Q: What surface does the binder cover on this target, a DUF3052 family protein from Caulobacteraceae?

A: It covers a stretch of beta strand, an adjacent helix and nearby loops, mixing hydrophobic side chains with charges and exposed backbone. All structures and binding outcomes here are predictions from modelled complexes, not measurements.

Q: The target sequence is: MAVVSTKSRMDKIGVKGGMRVAVMGVKDPTLSAELAEQGAVPVAELGNLDILFYAADSAEALARIDALVPMLADKGALWVVSAKGKSAIVKGAEVIEAAKAKGLIDNKVVAFSPTHSSLRFTRAKVAAPDPAEG

The starting minibinder is: QNYRKSAPYKDFEAFAREQARLNGVSVKDLREYNGDWFNILGSRPTSPERLDDYKDEVAHGAALLKKEKEAAQ

Co-folded model of the target and the binder:
């Protein structure tokens, strides 16, 4: 049965204590406080990130996604935040295609705020060693 | 390619319509509230696991729309 979740967005996104988190261009009035309450470590050094929140509010923002991929830890996630509705400059399908072109794959959607959605991206399976291929 | 006639898309569309009905909101409003989910699911093949994620968000969106409509009245 599909159930409307009452979990906080921090829980849905999976922010846990000790995670290295950076926020780029996301203007959300409570995000910083919520991250702190979860024990996340906000970092200015953009490397080995467990989570990167990134605002996709323009075509230029989409073009920059390739520069973000190296900032992620191996299991790190890029959460692209974009506006809802028909007036949104950047649409979710465009975010998915831009991220896919850079080796990422979407694997979760979270309602970020009344005005914004968020999409989780991780590295698609890339030339990793075959685990036990005969 | 157009996946709007695919079984996963039709399942999602029927689910969204039921959520709208249960919450007393229009499918049009729910579609606009949840961004591009209908367009995304109509434009690519979708696995059952991904479909469940989008269904959860549509259900959440319908409930939020209901609350917003009630608060606005």
């Amino acid at each position: 049965m599909a159930v409307v979740s009452t979990k906080s967005r921090m829980d849905k996104i999976g922010v846990k204590g000790g995670m290295r988190v950076a926020v780029m261009g996301v203007k959300d009035p409570t995000l910083s406080a919520e991250l702190a309450e979860q024990g996340a470590v906000p970092v200015a050094e953009l490397g080995n990130l467990d989570i990167l929140f990134y605002a996709a509010d323009s075509a230029e923002a989409l073009a920059r996604i390739d520069a973000l991929v190296p900032m992620l830890a191996d299991k790190g996630a890029l959460w692209v935040v974009s506006a809802k509705g028909k007036s949104a400059i950047v649409k979710g399908a465009e975010v998915i295609e831009a991220a896919k072109a850079k080796g990422l794959i979407d694997n979760k959607v979270v309602a970020f705020s009344p005005t914004h959605s968020s999409l989780r991206f991780t590295r698609a399976k890339v030339a990793a060693p075959d685990p036990a291929e005969g | 390619q157009n996946y709007r006639k695919s079984a996963p898309y039709k399942d999602f569309e029927a689910f969204a319509r039921e959520q709208a009905r249960l919450n007393g909101v229009s499918v049009k409003d729910l579609r606009e509230y949840n961004g591009d989910w209908f367009n995304i699911l109509g434009s690519r093949p979708t696995s059952p696991e991904r479909l469940d994620d989008y269904k959860d968000e549509v259900a959440h969106g319908a409930a939020l729309l209901k609350k917003e409509k009630e608060a606005a009245q």

How do they meet?

A: The binder uses its second and third helices. Its Trp37 lies against target Val109, Ser117 and Leu119, and its Ile40 against target Gly92, Ala93 and Ile96. Each variant is compared with the parent sequence, the best design up to that point.

Q: What do the binder mutations Leu41Ile and Arg50Met do? Leu41, in helix 2, has no steady target contact. Arg50, in helix 3, hydrogen-bonds to the backbone of target Asp106 and touches Asn107.

A: The modelled interaction gets much stronger, and this becomes the parent sequence. Ile41 makes no lasting contact, while Met50 rests on target Asn107 and Lys108. Binder Asp53 gains a hydrogen bond to target Val109's backbone, and binder Asp56 a salt bridge with target Lys12. Removing a positive charge beside Lys108 may help, though neither mutation is tested alone.

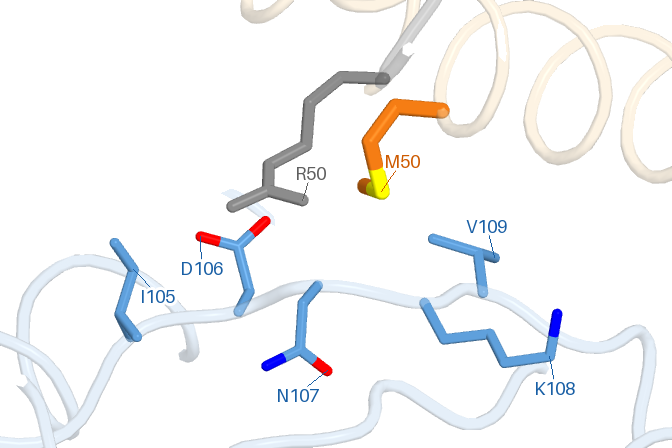
Arg50Met near target Asp106, Asn107 and Lys108, with the old side chain gray, the new one orange and target residues blue. Here and below, any dashes link polar atoms that lie close in one sampled model; the text counts only contacts that most of the models share.

Q: What about Tyr33Met in helix 2, where the tyrosine lies against target Lys84 and Gly85?

A: Predicted binding is far weaker. Methionine reaches the same residues, but the binder shifts and its Asp36 loses a hydrogen bond to target Gly92. A flat ring probably seats this loop better than a flexible chain.

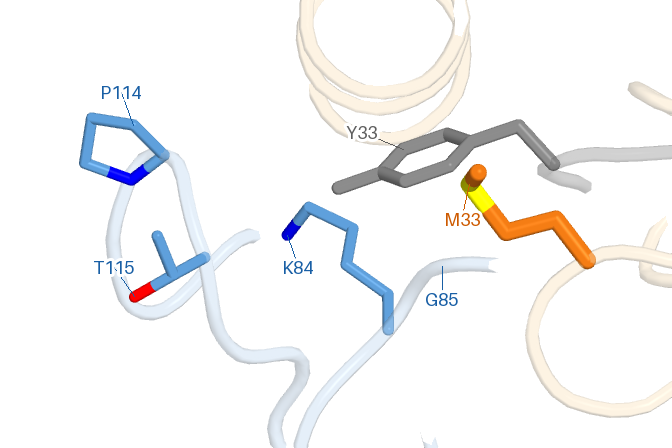
Tyr33Met beside target Lys84 and Gly85.

Q: And Asp36Arg with Arg44Tyr? Asp36, in helix 2, touches target Lys91 and hydrogen-bonds to Gly92's backbone. Arg44, in a loop, forms a salt bridge with target Asp106.

A: The modelled interaction weakens sharply, and no reliable binding arrangement emerges. The pair puts a positive charge near target Lys91 and removes Asp106's partner, so either could be responsible.

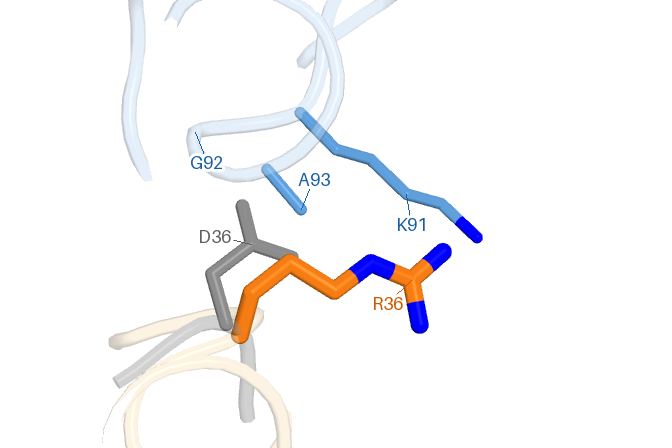
Asp36Arg laid onto the parent's pose, near target Lys91, Gly92 and Ala93.

Q: Binder Glu57, in helix 3, pairs with target Lys84, touches Val109, and hydrogen-bonds to Ser117 and Ala111's backbone. How does Glu57Gln fare?

A: It gives a much weaker modelled interaction. Glutamine still touches target Val109 and Ala111, but the salt bridge and hydrogen bonds disappear. Since the shapes are so similar, the charged carboxylate is probably what matters.

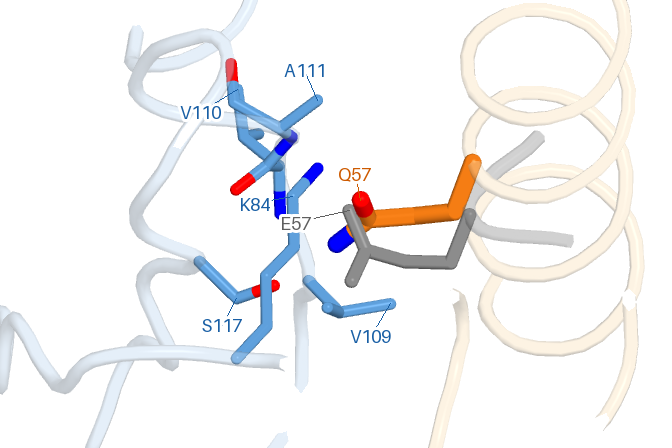
Glu57Gln among target Lys84, Val109, Ala111 and Ser117.

Q: Asp53Ser and Tyr54Lys come together in helix 3. Both original residues touch target Val109, and Asp53 bonds to its backbone. What happens?

A: Predicted binding falls steeply. Ser53 keeps the hydrogen bond, but Lys54 finds no steady partner, and binder Glu57 loses its bond to target Ala111. Uncovering the hydrophobic Val109 may hurt, as may the shift toward positive charge near the target's lysines.

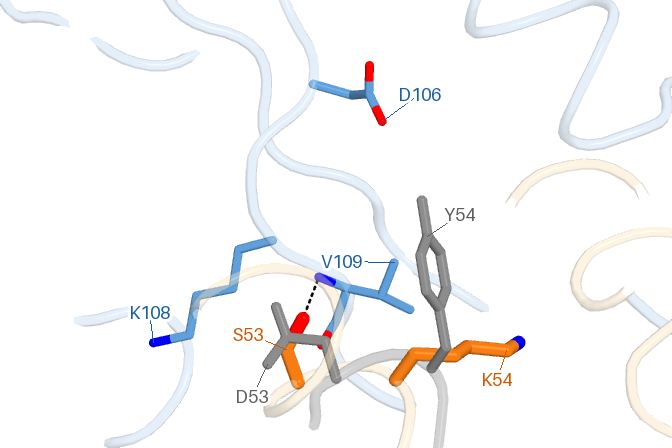
Asp53Ser and Tyr54Lys near target Lys108 and Val109.

Q: What of Gly42Ala and Leu64Tyr? Gly42, in helix 2, has no regular target contact, and Leu64, in helix 3, touches target Pro114.

A: The modelled interaction becomes far stronger, and both mutations join the parent sequence. Tyr64 covers target Pro114 and Thr115, while Ala42 stays out of the interface. Aromatic rings pack well against proline, and alanine favors a helix more than glycine does, so both could contribute.

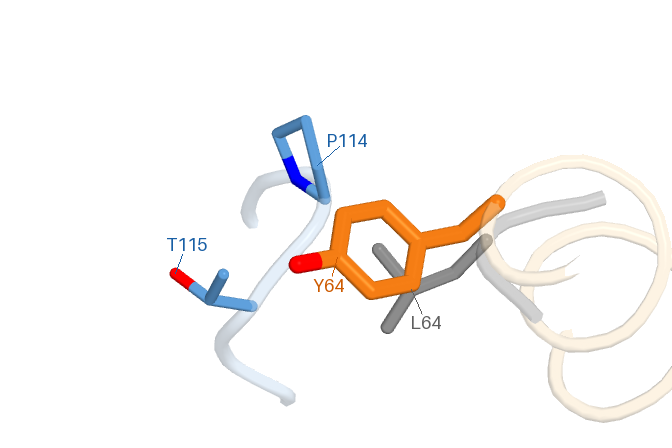
Leu64Tyr beside target Pro114 and Thr115.

Q: What does Glu57Ala do to the glutamate's links with target Lys84, Ala111 and Ser117?

A: The modelled interaction gets weaker. Alanine only grazes target Val109 and Ala111 and cannot make those polar links. The setback is smaller than glutamine's, on a different parent, and the contacts don't explain why.

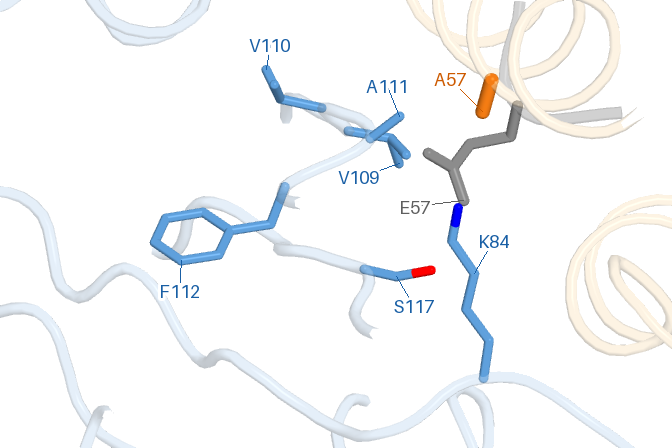
Glu57Ala near target Lys84, Val109, Ala111 and Ser117.

Q: Binder Asp56, in helix 3, has a salt bridge with target Lys12. What follows from Asp56Tyr?

A: Predicted binding is much weaker. Tyrosine touches target Ser5, Lys12 and Ala111, and even hydrogen-bonds to Lys12, while binder Tyr64 loses target Thr115. The added packing apparently cannot replace the charge pair.

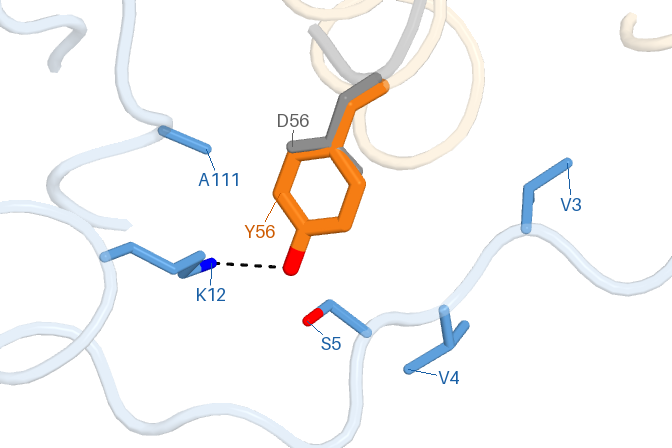
Asp56Tyr among target Ser5, Lys12 and Ala111.

Q: And Asp53Thr by itself, where the aspartate bonds to the backbone of target Val109?

A: This weakens the modelled interaction. Threonine keeps that bond and also touches target Lys108. As with serine earlier, the bond survives while the charge goes, suggesting that a negative charge is useful near Lys108.

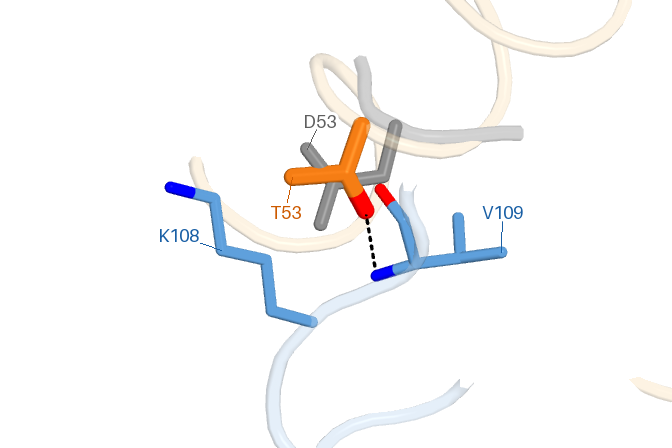
Asp53Thr beside target Lys108 and Val109.

Q: How about Tyr33Ile with Met50Gln? In this parent, Tyr33 rests on target Lys84 and Gly85 and hydrogen-bonds to the backbones of Gly85 and Pro114. Met50 touches target Asn107 and Lys108.

A: The modelled interaction is far weaker. The binder shifts, Ile33 retains only target Gly85, and Gln50 has no lasting contact. Losing the ring and losing methionine's hydrophobic packing are both plausible causes.

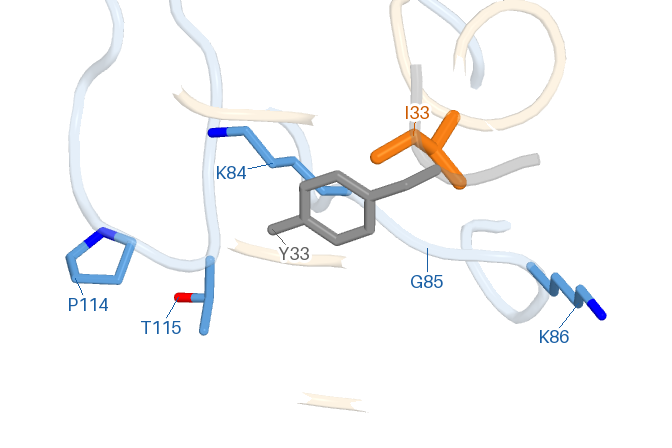
Tyr33Ile near target Lys84, Gly85 and Pro114.

Q: Binder Glu32, in helix 2, touches target Lys86, and their backbones share a hydrogen bond. What does Glu32Asp change?

A: Predicted binding stays about the same, and the parent sequence is kept. Aspartate preserves those contacts and adds a salt bridge with target Lys86, but binder Lys28 also comes close to that lysine. The attraction and repulsion may cancel.

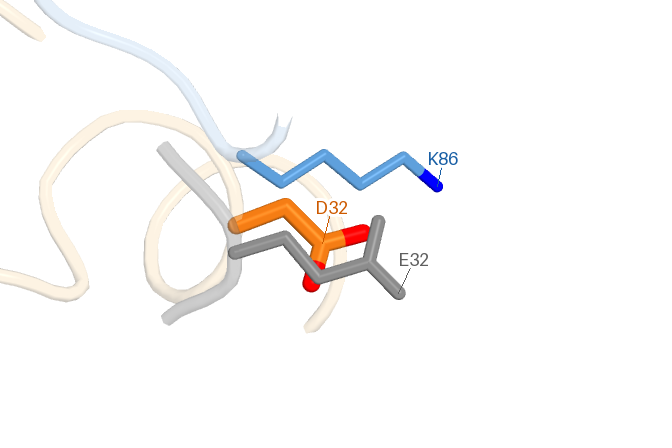
Glu32Asp beside target Lys86.

Q: What if Glu57Lys replaces the glutamate that pairs with target Lys84?

A: The modelled interaction gets much weaker, with no dependable placement of the binder. Lysine would probably repel target Lys84, and its side chain cannot accept the hydrogen bonds that glutamate does.

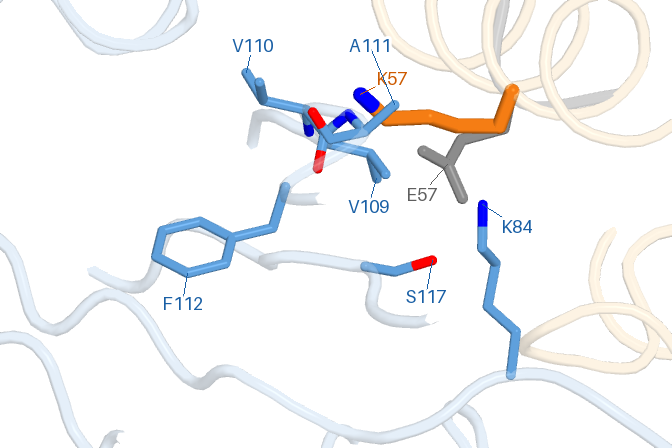
Glu57Lys laid onto the parent's pose, near target Lys84, Ala111 and Ser117.

Q: And Arg44Gly, at the loop residue that pairs with target Asp106?

A: Predicted binding drops a long way. Glycine makes no steady contact, and binder Trp37 loses target Val109. The salt bridge likely holds this edge in place, and glycine may also loosen the loop.

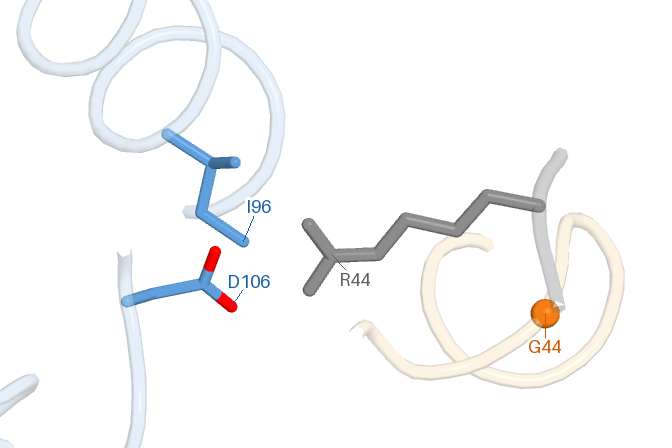
Arg44Gly near target Ile96 and Asp106.

Q: What about Glu32Arg with Asp36Asn? The original acids meet target Lys86 and Lys91 respectively, and bond to the backbones of Lys86 and Gly92.

A: A weaker modelled interaction results. Arg32 still touches target Lys86 and Asn36 touches Gly92, but both hydrogen bonds and the Lys91 contact go. Making the binder more positive beside these lysines probably hurts, though the blame cannot be divided.

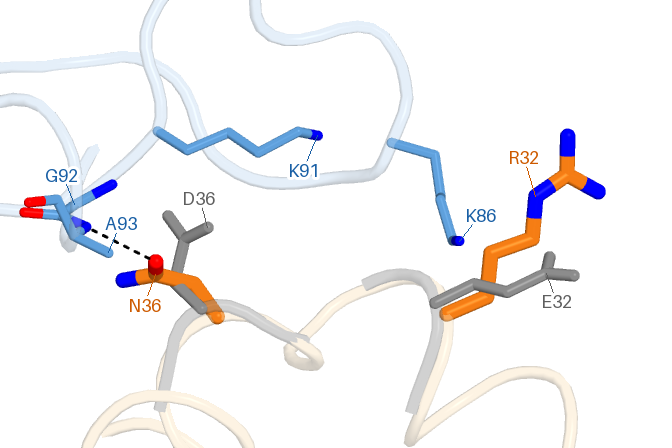
Glu32Arg and Asp36Asn near target Lys86, Lys91 and Gly92.

Q: Suppose Asp36Asn comes with Glu57Asn, replacing the acids next to target Lys91 and Lys84?

A: The modelled interaction weakens greatly. Asn36 bonds to the backbones of target Gly92 and Ala93. Asn57 keeps the bond to target Ser117 but loses the Lys84 salt bridge and the Ala111 bond. That fits the other mutations at position 57, although Asn36 may share responsibility.

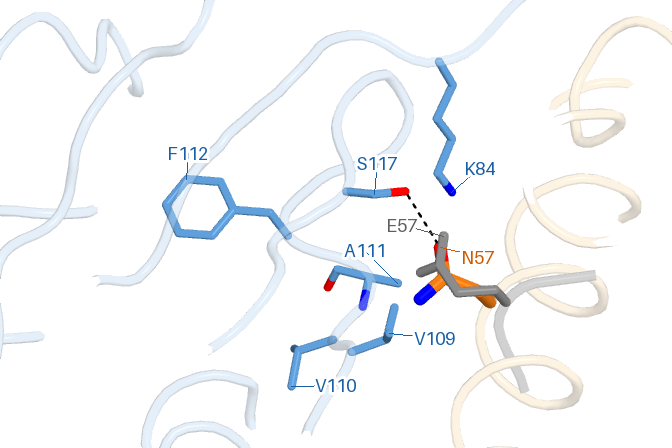
Glu57Asn near target Lys84, Ala111 and Ser117.

Q: Binder Tyr3 sits in a loop with no steady target contact. What does Tyr3Lys do?

A: Predicted binding becomes far weaker. Lys3 makes no steady contact either, yet binder Trp37 loses target Val109 and binder Tyr64 loses target Thr115. The contacts offer no direct explanation; perhaps the tyrosine supports the binder's fold.

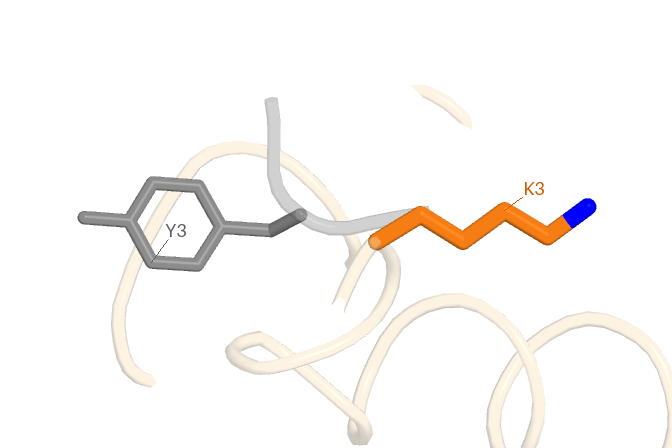
Tyr3Lys, with the old binder laid onto the new pose and no target residue close enough to draw.

Q: And Tyr33Phe, where the tyrosine lies on target Lys84 and Gly85 and bonds to Pro114's backbone?

A: The modelled interaction gets stronger, making this the parent sequence. Phenylalanine keeps the packing and the backbone hydrogen bond with target Gly85, giving up the bond to Pro114. Together with the methionine and isoleucine variants, this points to the ring as the useful part. The hydroxyl may cost more to bury than its bond repays.

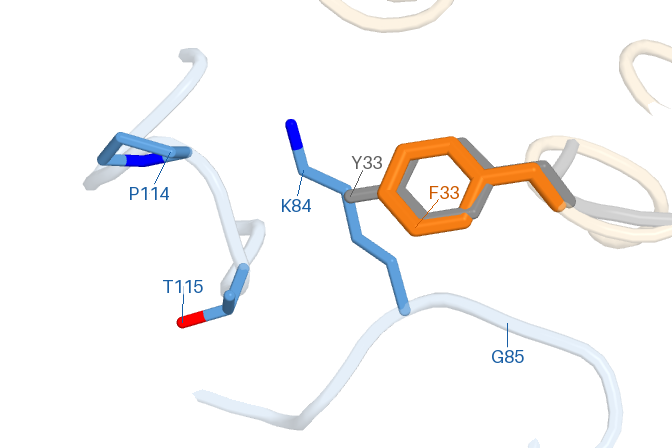
Tyr33Phe beside target Lys84, Gly85 and Pro114.

Q: What about Arg44Gln with Glu57Arg, at the residues that pair with target Asp106 and Lys84 respectively?

A: Predicted binding is much weaker, and the binder has no convincing position on the target. Neither original salt bridge can form, and Arg57 would face a like charge, so both mutations probably contribute.

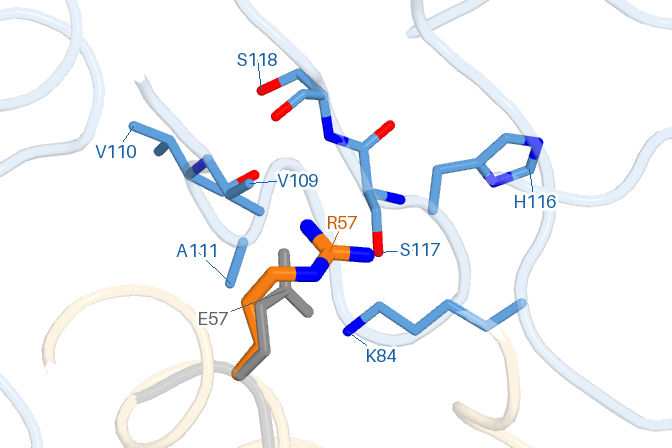
Glu57Arg laid onto the parent's pose, near target Lys84, Ala111 and Ser117.

Q: Which design comes out best overall?

A: The one carrying Tyr33Phe, Leu41Ile, Gly42Ala, Arg50Met and Leu64Tyr. Its modelled interaction is far stronger than the starting design's, and its interface is predicted with confidence.

Its sequence is: QNYRKSAPYKDFEAFAREQARLNGVSVKDLREFNGDWFNIIASRPTSPEMLDDYKDEVAHGAAYLKKEKEAAQ

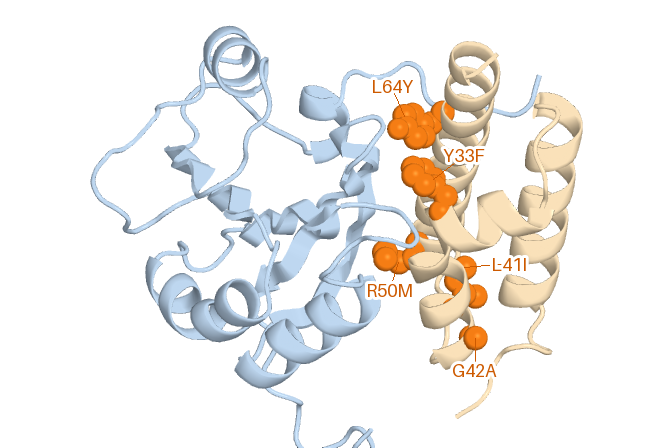
The final complex, with the target pale blue, the binder pale orange and side chains that differ from the start as orange spheres.

Q: So what does this target want from a binder?

A: The predictions favor a hydrophobic center with well-placed charges around it. Binder Trp37 and Tyr54 cover target Val109, and binder Ile40 meets the target helix, though none is mutated alone. Phenylalanine at binder position 33 suits target Lys84 and Gly85. Met50 against target Asn107 and Lys108, and Tyr64 against target Pro114 and Thr115, are also favored, each as part of a paired change.

Among the charges, the clearest preference is binder Glu57, which links target Lys84, Ala111 and Ser117. The models also favor binder Asp56 opposite target Lys12, Asp53 at the backbone of target Val109, and Arg44 opposite target Asp106. Binder Asp36 beside target Lys91 and Gly92 looks worth keeping, on less direct evidence, while position 32 takes either acid.

The predictions argue against placing positive charges opposite the target's lysines, trading salt bridges for bulk or neutral look-alikes, removing the ring at position 33, and assuming that a residue outside the interface, such as binder Tyr3, is free to change.